# A nanobody against a Desulfotomaculum lipoyl-binding domain

Exposed methionines and leucines lie among lysines and a glutamate at this site on a lipoyl-binding domain-containing protein from an unclassified Desulfotomaculum. A binder faces the problem of covering nonpolar surface while accommodating the polar groups beside it. Every structure and binding outcome described here is computed, and none is measured.

Target sequence: MPEKIVTAPLPGLVKKILVSVGQNITDKLPVLIIEAMKMENMIYGRAKGIVKEIYVKEGQKVRAGDKLITIIAAD

Starting nanobody: QVQLQESGGGLVQAGGSLRLSCTTSGFTFDDNTWSWFRQAPGEEREFVGAIIPMVDYTDYADSVKGRFTISRDNAKNTFYLQMNSLKTEDTAVYYCARPDEGGNLQSASVWGQGTQVTVSS

Structure prediction before any mutation:
Amino acid sequence: MPEKIVTAPLPGLVKKILVSVGQNITDKLPVLIIEAMKMENMIYGRAKGIVKEIYVKEGQKVRAGDKLITIIAAD
Amino acid sequence: QVQLQESGGGLVQAGGSLRLSCTTSGFTFDDNTWSWFRQAPGEEREFVGAIIPMVDYTDYADSVKGRFTISRDNAKNTFYLQMNSLKTEDTAVYYCARPDEGGNLQSASVWGQGTQVTVSS
């Protein structure tokens, strides 16, 4: 099964992690919210699959390109 | 064609409560994020709160936190704004909206027509 790495598209603060390790997700489900410039940006996994690992914590600052979660993708 | 329609606005005394509804059409309800905004005369449109139904996440502007609650009824493709402990500064036209996929909660390109809420002292 291919692994997909979800990275931060912009710098910001991890405001909320919306999923848990082992959770089934779809490409329509936001997985995490990054707060930047007083806006809450919805981050998507862009895959159907299972969350393998979460590399960040709520309250953590991230830069663009930072690894957020890994998904075991079904397609 | 109307894709979002607010209802439930009206006149209410300060300290009172009011529940707004937003009926959606043309969308898969659970695949979307839904939000409430308001606009008082002469002011910019202000974010009130949002719901992501699939994960039961809600968030609120600081000015309404603890007084307003967003909920949903998936079977009716409808989400709600329960407004308690209303203040005169809550007087505004309230809009429901659909944030764009991949966007942020504080912006949207799909809007309802608005419903007036007037809080009298």
């Amino acid at each position: 099964m291919p692994e997909k790495i979800v990275t931060a598209p912009l710098p910001g603060l991890v405001k909320k992690i919306l999923v848990s390790v082992g959770q089934n997700i779809t490409d329509k489900l936001p997985v995490l919210i990054i707060e930047a410039m007083k806006m809450e940006n919805m981050i998507y996994g862009r895959a159907k699959g299972i969350v393998k690992e979460i590399y960040v914590k709520e309250g953590q600052k991230v830069r663009a390109g930072d690894k957020l979660i890994t998904i075991i993708a079904a397609d | 064609q109307v894709q979002l329609q607010e209802s439930g606005g009206g006149l209410v005394q300060a300290g009172g409560s009011l529940r707004l509804s937003c009926t959606t059409s043309g969308f898969t309800f659970d695949d979307n994020t839904w939000s409430w905004f308001r606009q008082a005369p002469g002011e910019e449109r202000e974010f009130v709160g949002a719901i992501i139904p699939m994960v039961d996440y809600t968030d609120y502007a600081d000015s309404v936190k603890g007084r307003f609650t967003i909920s949903r009824d998936n079977a009716k493709n409808t989400f709600y704004l329960q407004m308690n402990s209303l203040k005169t500064e809550d007087t505004a036209v309230y809009y429901c909206a659909r944030p764009d996929e991949g966007g942020n909660l504080q912006s949207a390109s799909v809007w309802g027509q608005g419903t007036q809420v007037t809080v009298s002292s």

Numbering is sequential along each chain and follows no antibody scheme. Each candidate carries mutations made on the current lead, the best nanobody so far.

## The CDR3 base and the CDR2 surface

P99→V, at the base of CDR3, makes the nanobody more likely to bind, by the model, and gives the new lead. Both residues only graze target M42, and binder G103 loses its backbone hydrogen bond to that methionine. The contacts do not explain the gain.

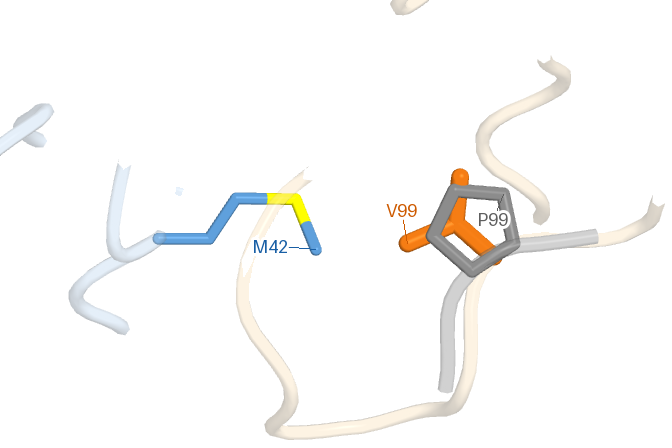
P99→V beside target M42, with the old side chain gray, the new one orange and the target blue. In every panel, a dashed line is a polar contact in that particular model; the description keeps to bonds found in a majority of the models.

V55→I/G102→H lowers the predicted likelihood of binding and is dropped. In CDR2, isoleucine meets target L18 and L29 as valine does, while the CDR3 histidine loses glycine's faint contact with target Y44 and R46. Packing also lapses between binder I52 and target M42, and between binder Q106 and target M39, which may account for the decline.

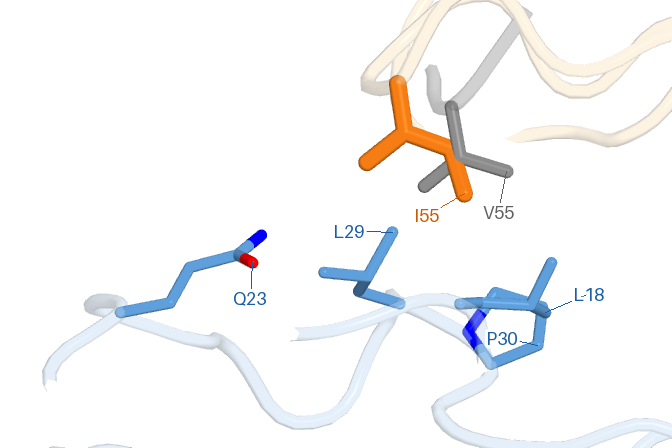
V55→I with target L18, Q23, L29 and P30.

The CDR2 candidate I52→M/Y57→W is also less likely to bind, by the model. Methionine keeps target P30 and M42 and reaches L18, which binder V55 relinquishes. Tryptophan, like tyrosine, covers target K16, L18 and I33. The new side chains seem mainly to redistribute contact, and added CDR3 interactions with target M42 do not rescue the candidate.

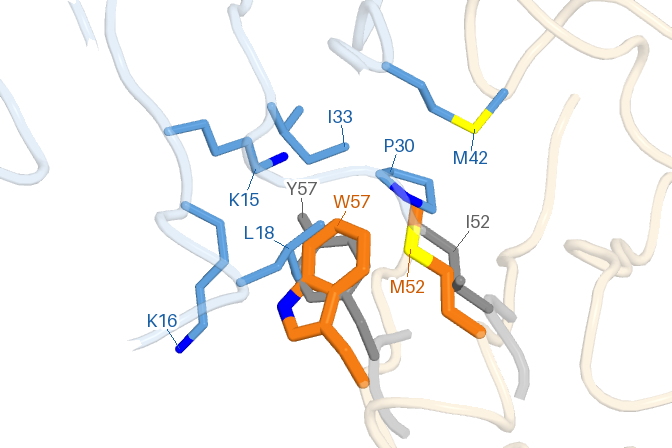
I52→M/Y57→W with target K15, K16, L18, P30, I33 and M42.

## CDR1 and CDR3 along the methionine-bearing strand

With D31→N/Q106→F, modelled binding becomes far less likely. CDR1 position 31 stays marginal to target K28. In CDR3, phenylalanine still lies against target M39 but cannot make glutamine's hydrogen bonds to target E40, including its backbone. That loss is a plausible cause, despite a salt bridge gained between binder E101 and target K28.

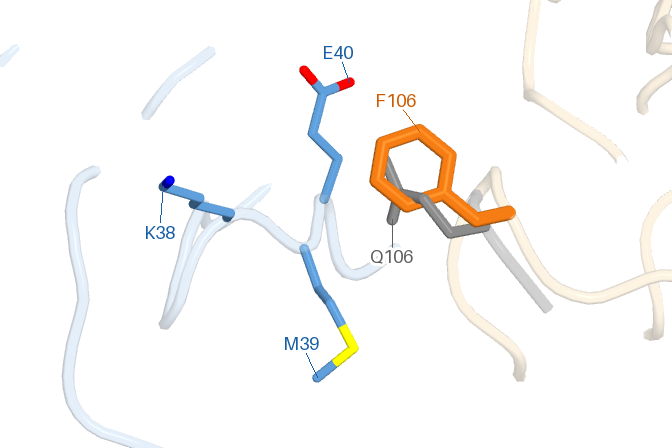
Q106→F with target K38, M39 and E40.

N104→G leaves the nanobody far less likely to bind, by the model. This CDR3 asparagine rests against target M39 and N41, and with glycine the complex cannot be placed reliably. Removing the side chain may both cost packing and loosen the loop.

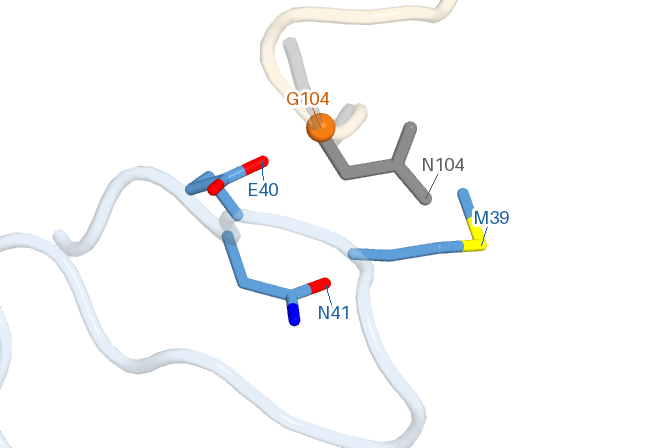
N104→G with target M39, E40 and N41.

For T33→Y/G103→F, the predicted chance of binding falls sharply. In the current lead, T33 of CDR1 sits against target M42 and G103 of CDR3 skims it. The candidate has no dependable binding geometry, perhaps because one or both rings crowd that methionine.

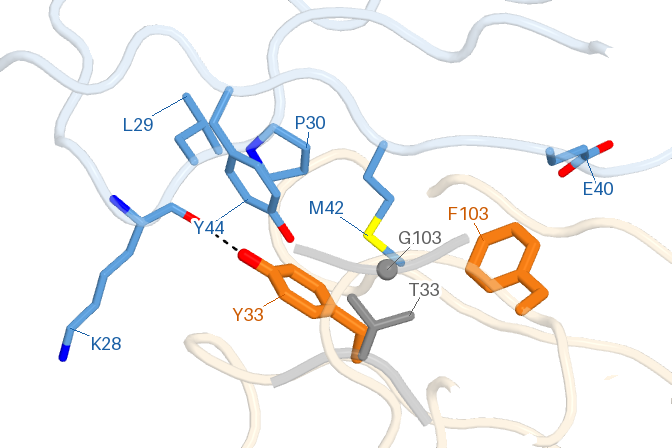
T33→Y/G103→F with target K28, L29, P30, E40, M42 and Y44.

N104→Y is about as likely to bind as the current lead, by the model, and is not retained. Tyrosine contacts target M39 and N41 just as asparagine does, suggesting that the amide is dispensable and that a ring adds little.

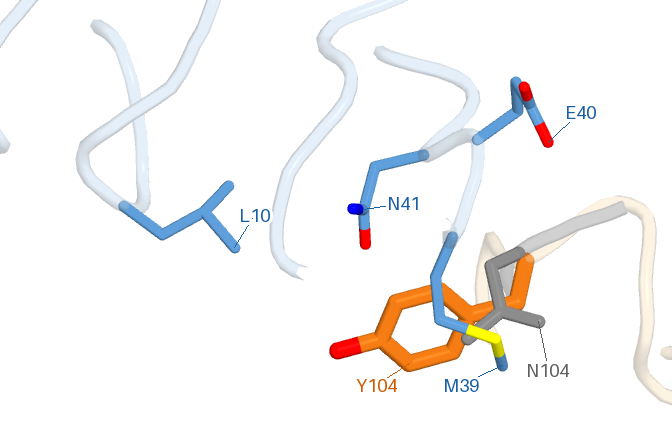
N104→Y with target L10, M39, E40 and N41.

The model rates V99→I/D100→Y less likely to bind. Both CDR3 positions remain at the fringe of target M42 despite their added bulk, and binder G103 regains its backbone hydrogen bond there. These contacts leave the decline unexplained.

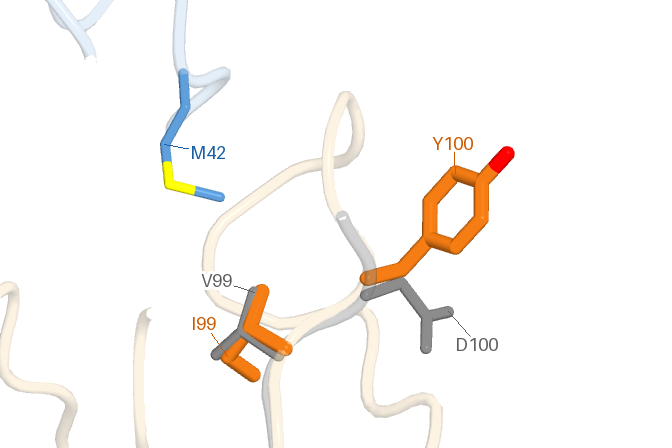
V99→I/D100→Y with target M42.

L105→R makes binding far less likely in the prediction. This CDR3 leucine lies against target E40 and M42, with its backbone hydrogen-bonded to that of E40, whereas arginine yields no reliable arrangement of the complex. Despite the nearby glutamate, the spot appears to suit a nonpolar side chain better than a long, charged one.

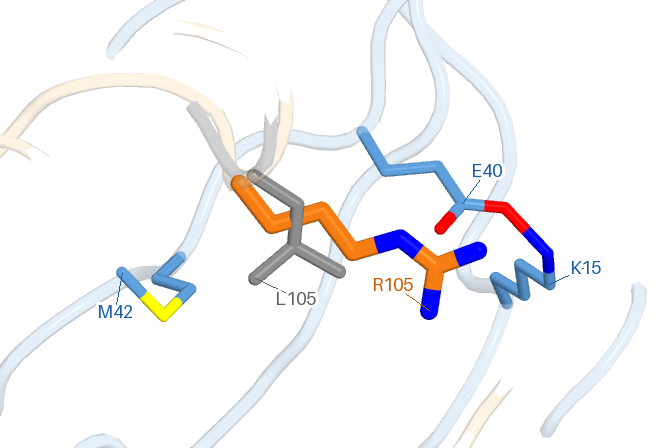
L105→R with target K15, E40 and M42.

T33→A/N104→A is more likely to bind, by the model, and becomes the current lead, with V99 retained. Binder A33 still meets target M42, and A104 still meets target M39 and N41, so a methyl group seems sufficient at each. Binder Y57 gains a hydrogen bond to target E40, while binder I52 loses its packing against target P30. Neither mutation can be credited separately.

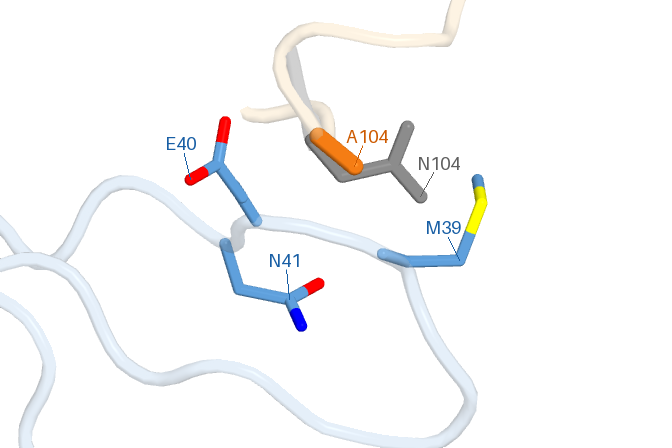
N104→A with target M39, E40 and N41.

After V99→L/G103→N, the computed likelihood of binding is far lower. Leucine presses more closely on target M42 than valine does, and asparagine brushes target E40 as well as M42. Binder I52 and E101 gain packing against target P30 and Y44, respectively. These added contacts do not explain the drop, although strain in CDR3 might.

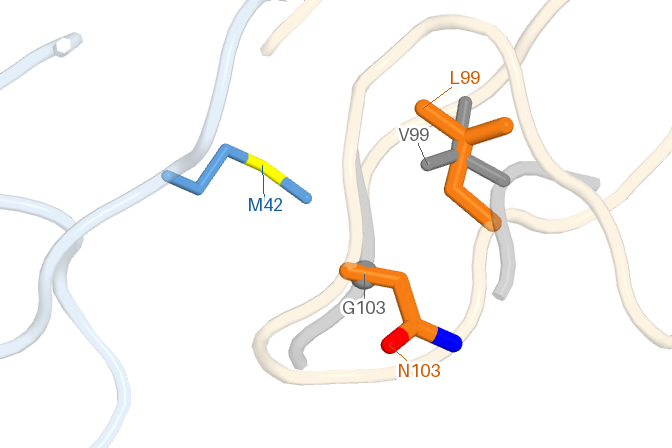
V99→L/G103→N with target M42.

## Charged and polar positions around the interface

D31→Y/D59→Y leaves the modelled likelihood of binding essentially unchanged, and the lead stands. Either residue at binder position 31 lies against target K28. At CDR2 position 59, tyrosine replaces the salt bridge to target K15 with packing, and a close approach of like charges at target E40 with a hydrogen bond. Binder Y57 loses its own bond to E40, so gains and losses may cancel.

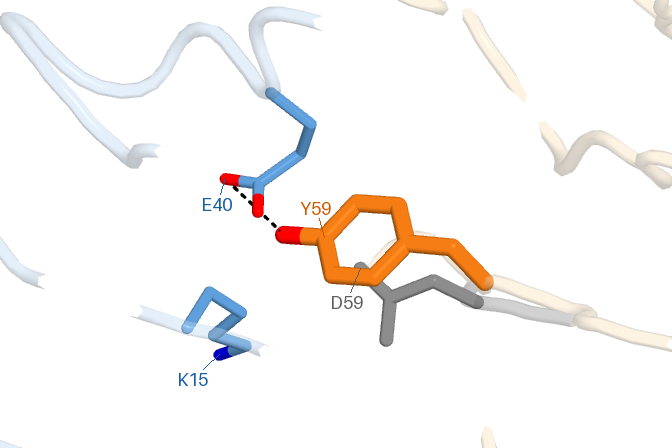
D59→Y with target K15 and E40.

Q106→S is far less likely to bind, by the model. Serine scarcely reaches target M39 and lacks glutamine's hydrogen bond to the target E40 backbone, while binder A104 loses its packing against target N41. Serine is polar but probably too short for this role.

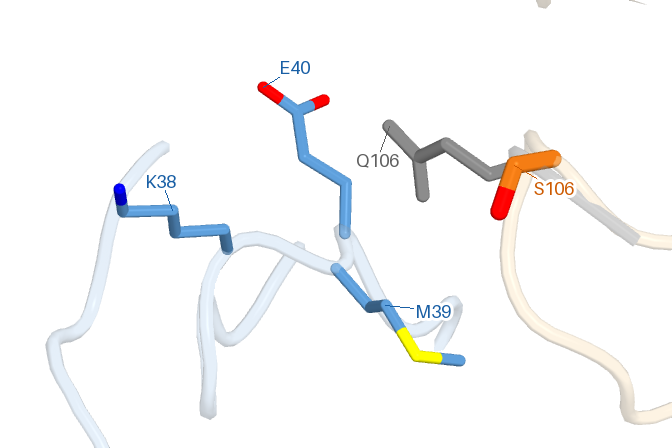
Q106→S with target K38, M39 and E40.

S109→D has no clear effect on the predicted chance of binding and is not kept. Neither residue at this CDR3 position makes lasting contact with the target, so the added charge presumably finds no partner there.

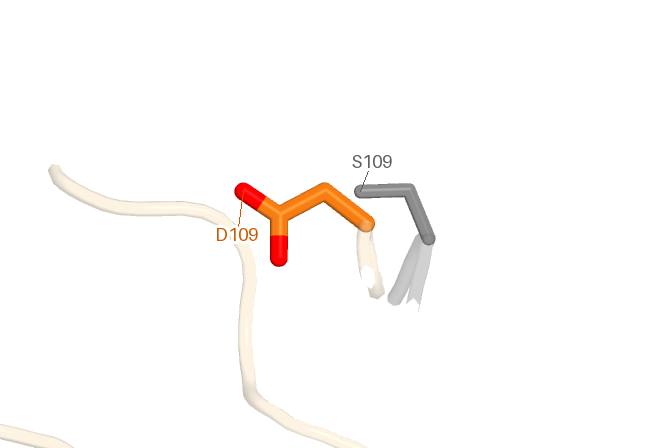
S109→D, with no target residue near enough to draw.

With E101→P, binding is again about equally likely, by the model, and the lead is unchanged. This CDR3 glutamate pairs with target K28 in the starting design but has no persistent target contact in the current lead. Neither does proline, which the loop appears to tolerate.

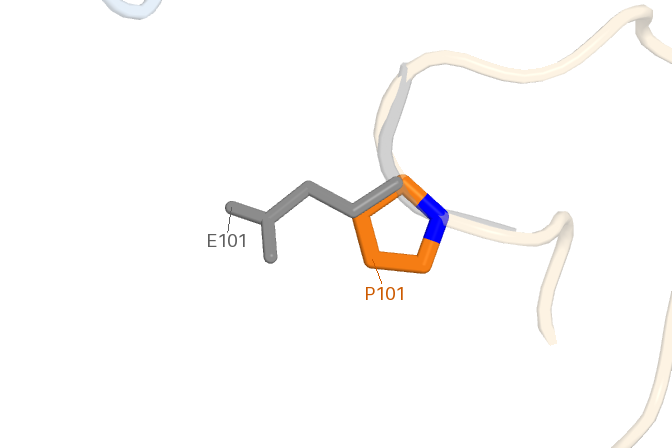
E101→P, with no target residue near enough to draw.

A33→M/Q106→V greatly reduces the modelled likelihood of binding. In the current lead, binder A33 meets target M42 and binder Q106 engages target M39 and the E40 backbone, but the candidate cannot be positioned with confidence. Methionine may crowd the interface and valine cannot supply a side-chain hydrogen bond, though their effects are not separable.

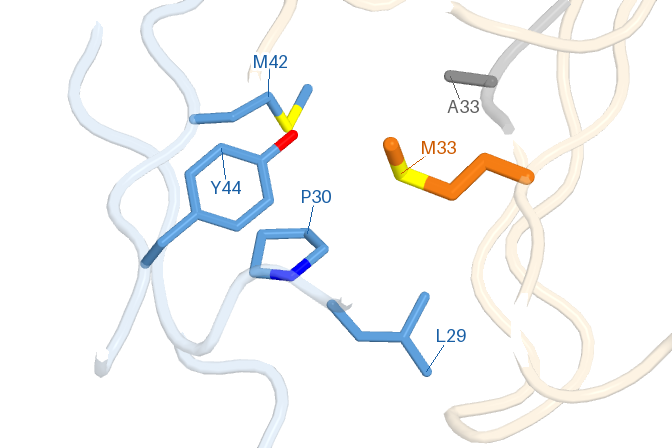
A33→M with target L29, P30, M42 and Y44.

The model finds Q106→K far less likely to bind. Lysine only grazes target K38 and E40, losing glutamine's packing and hydrogen bond. Binder A33 also loses its packing against target M42, while binder Y57 and D59 lose their hydrogen bond and packing, respectively, at target E40. A long, charged side chain apparently cannot stand in for the amide.

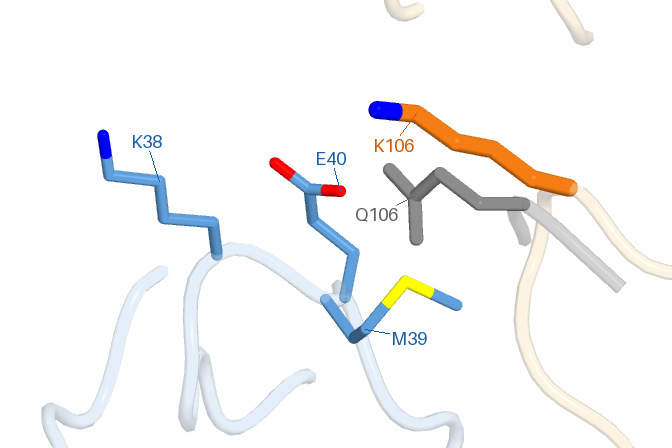
Q106→K with target K38, M39 and E40.

## The interface as a whole

The best design carries T33→A/P99→V/N104→A. By the model, it is far more likely to bind than the starting nanobody, and its interface is predicted with confidence.

Final sequence: QVQLQESGGGLVQAGGSLRLSCTTSGFTFDDNAWSWFRQAPGEEREFVGAIIPMVDYTDYADSVKGRFTISRDNAKNTFYLQMNSLKTEDTAVYYCARVDEGGALQSASVWGQGTQVTVSS

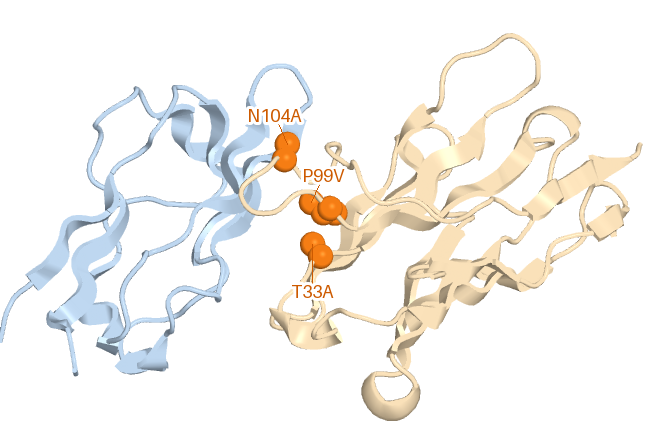
The final complex, with the target pale blue, the binder pale orange and side chains that differ from the start as orange spheres.

The predictions favor a binder that lays CDR3 along the target strand from M39 to M42. Leucine suits binder position 105, where backbone pairing accompanies nonpolar packing. Glutamine suits position 106, reaching the target E40 backbone, and every candidate replacing it fares far worse. Position 104 appears to need a side chain, although alanine suffices. Alanine also suits position 33 beside target M42, and valine is favored over proline at 99 for reasons the contacts do not reveal.

Around this strand, binder I52, M54, V55 and Y57 cover the nonpolar surface formed by target L18, L29, P30, I33 and M42, while binder D31 and D59 meet target K28 and K15. The predictions disfavor glycine at binder position 104, arginine at 105, and serine or lysine at 106. They also argue against added bulk at 33, 99 and 103 or on the nonpolar face of CDR2, although that evidence comes only from paired mutations.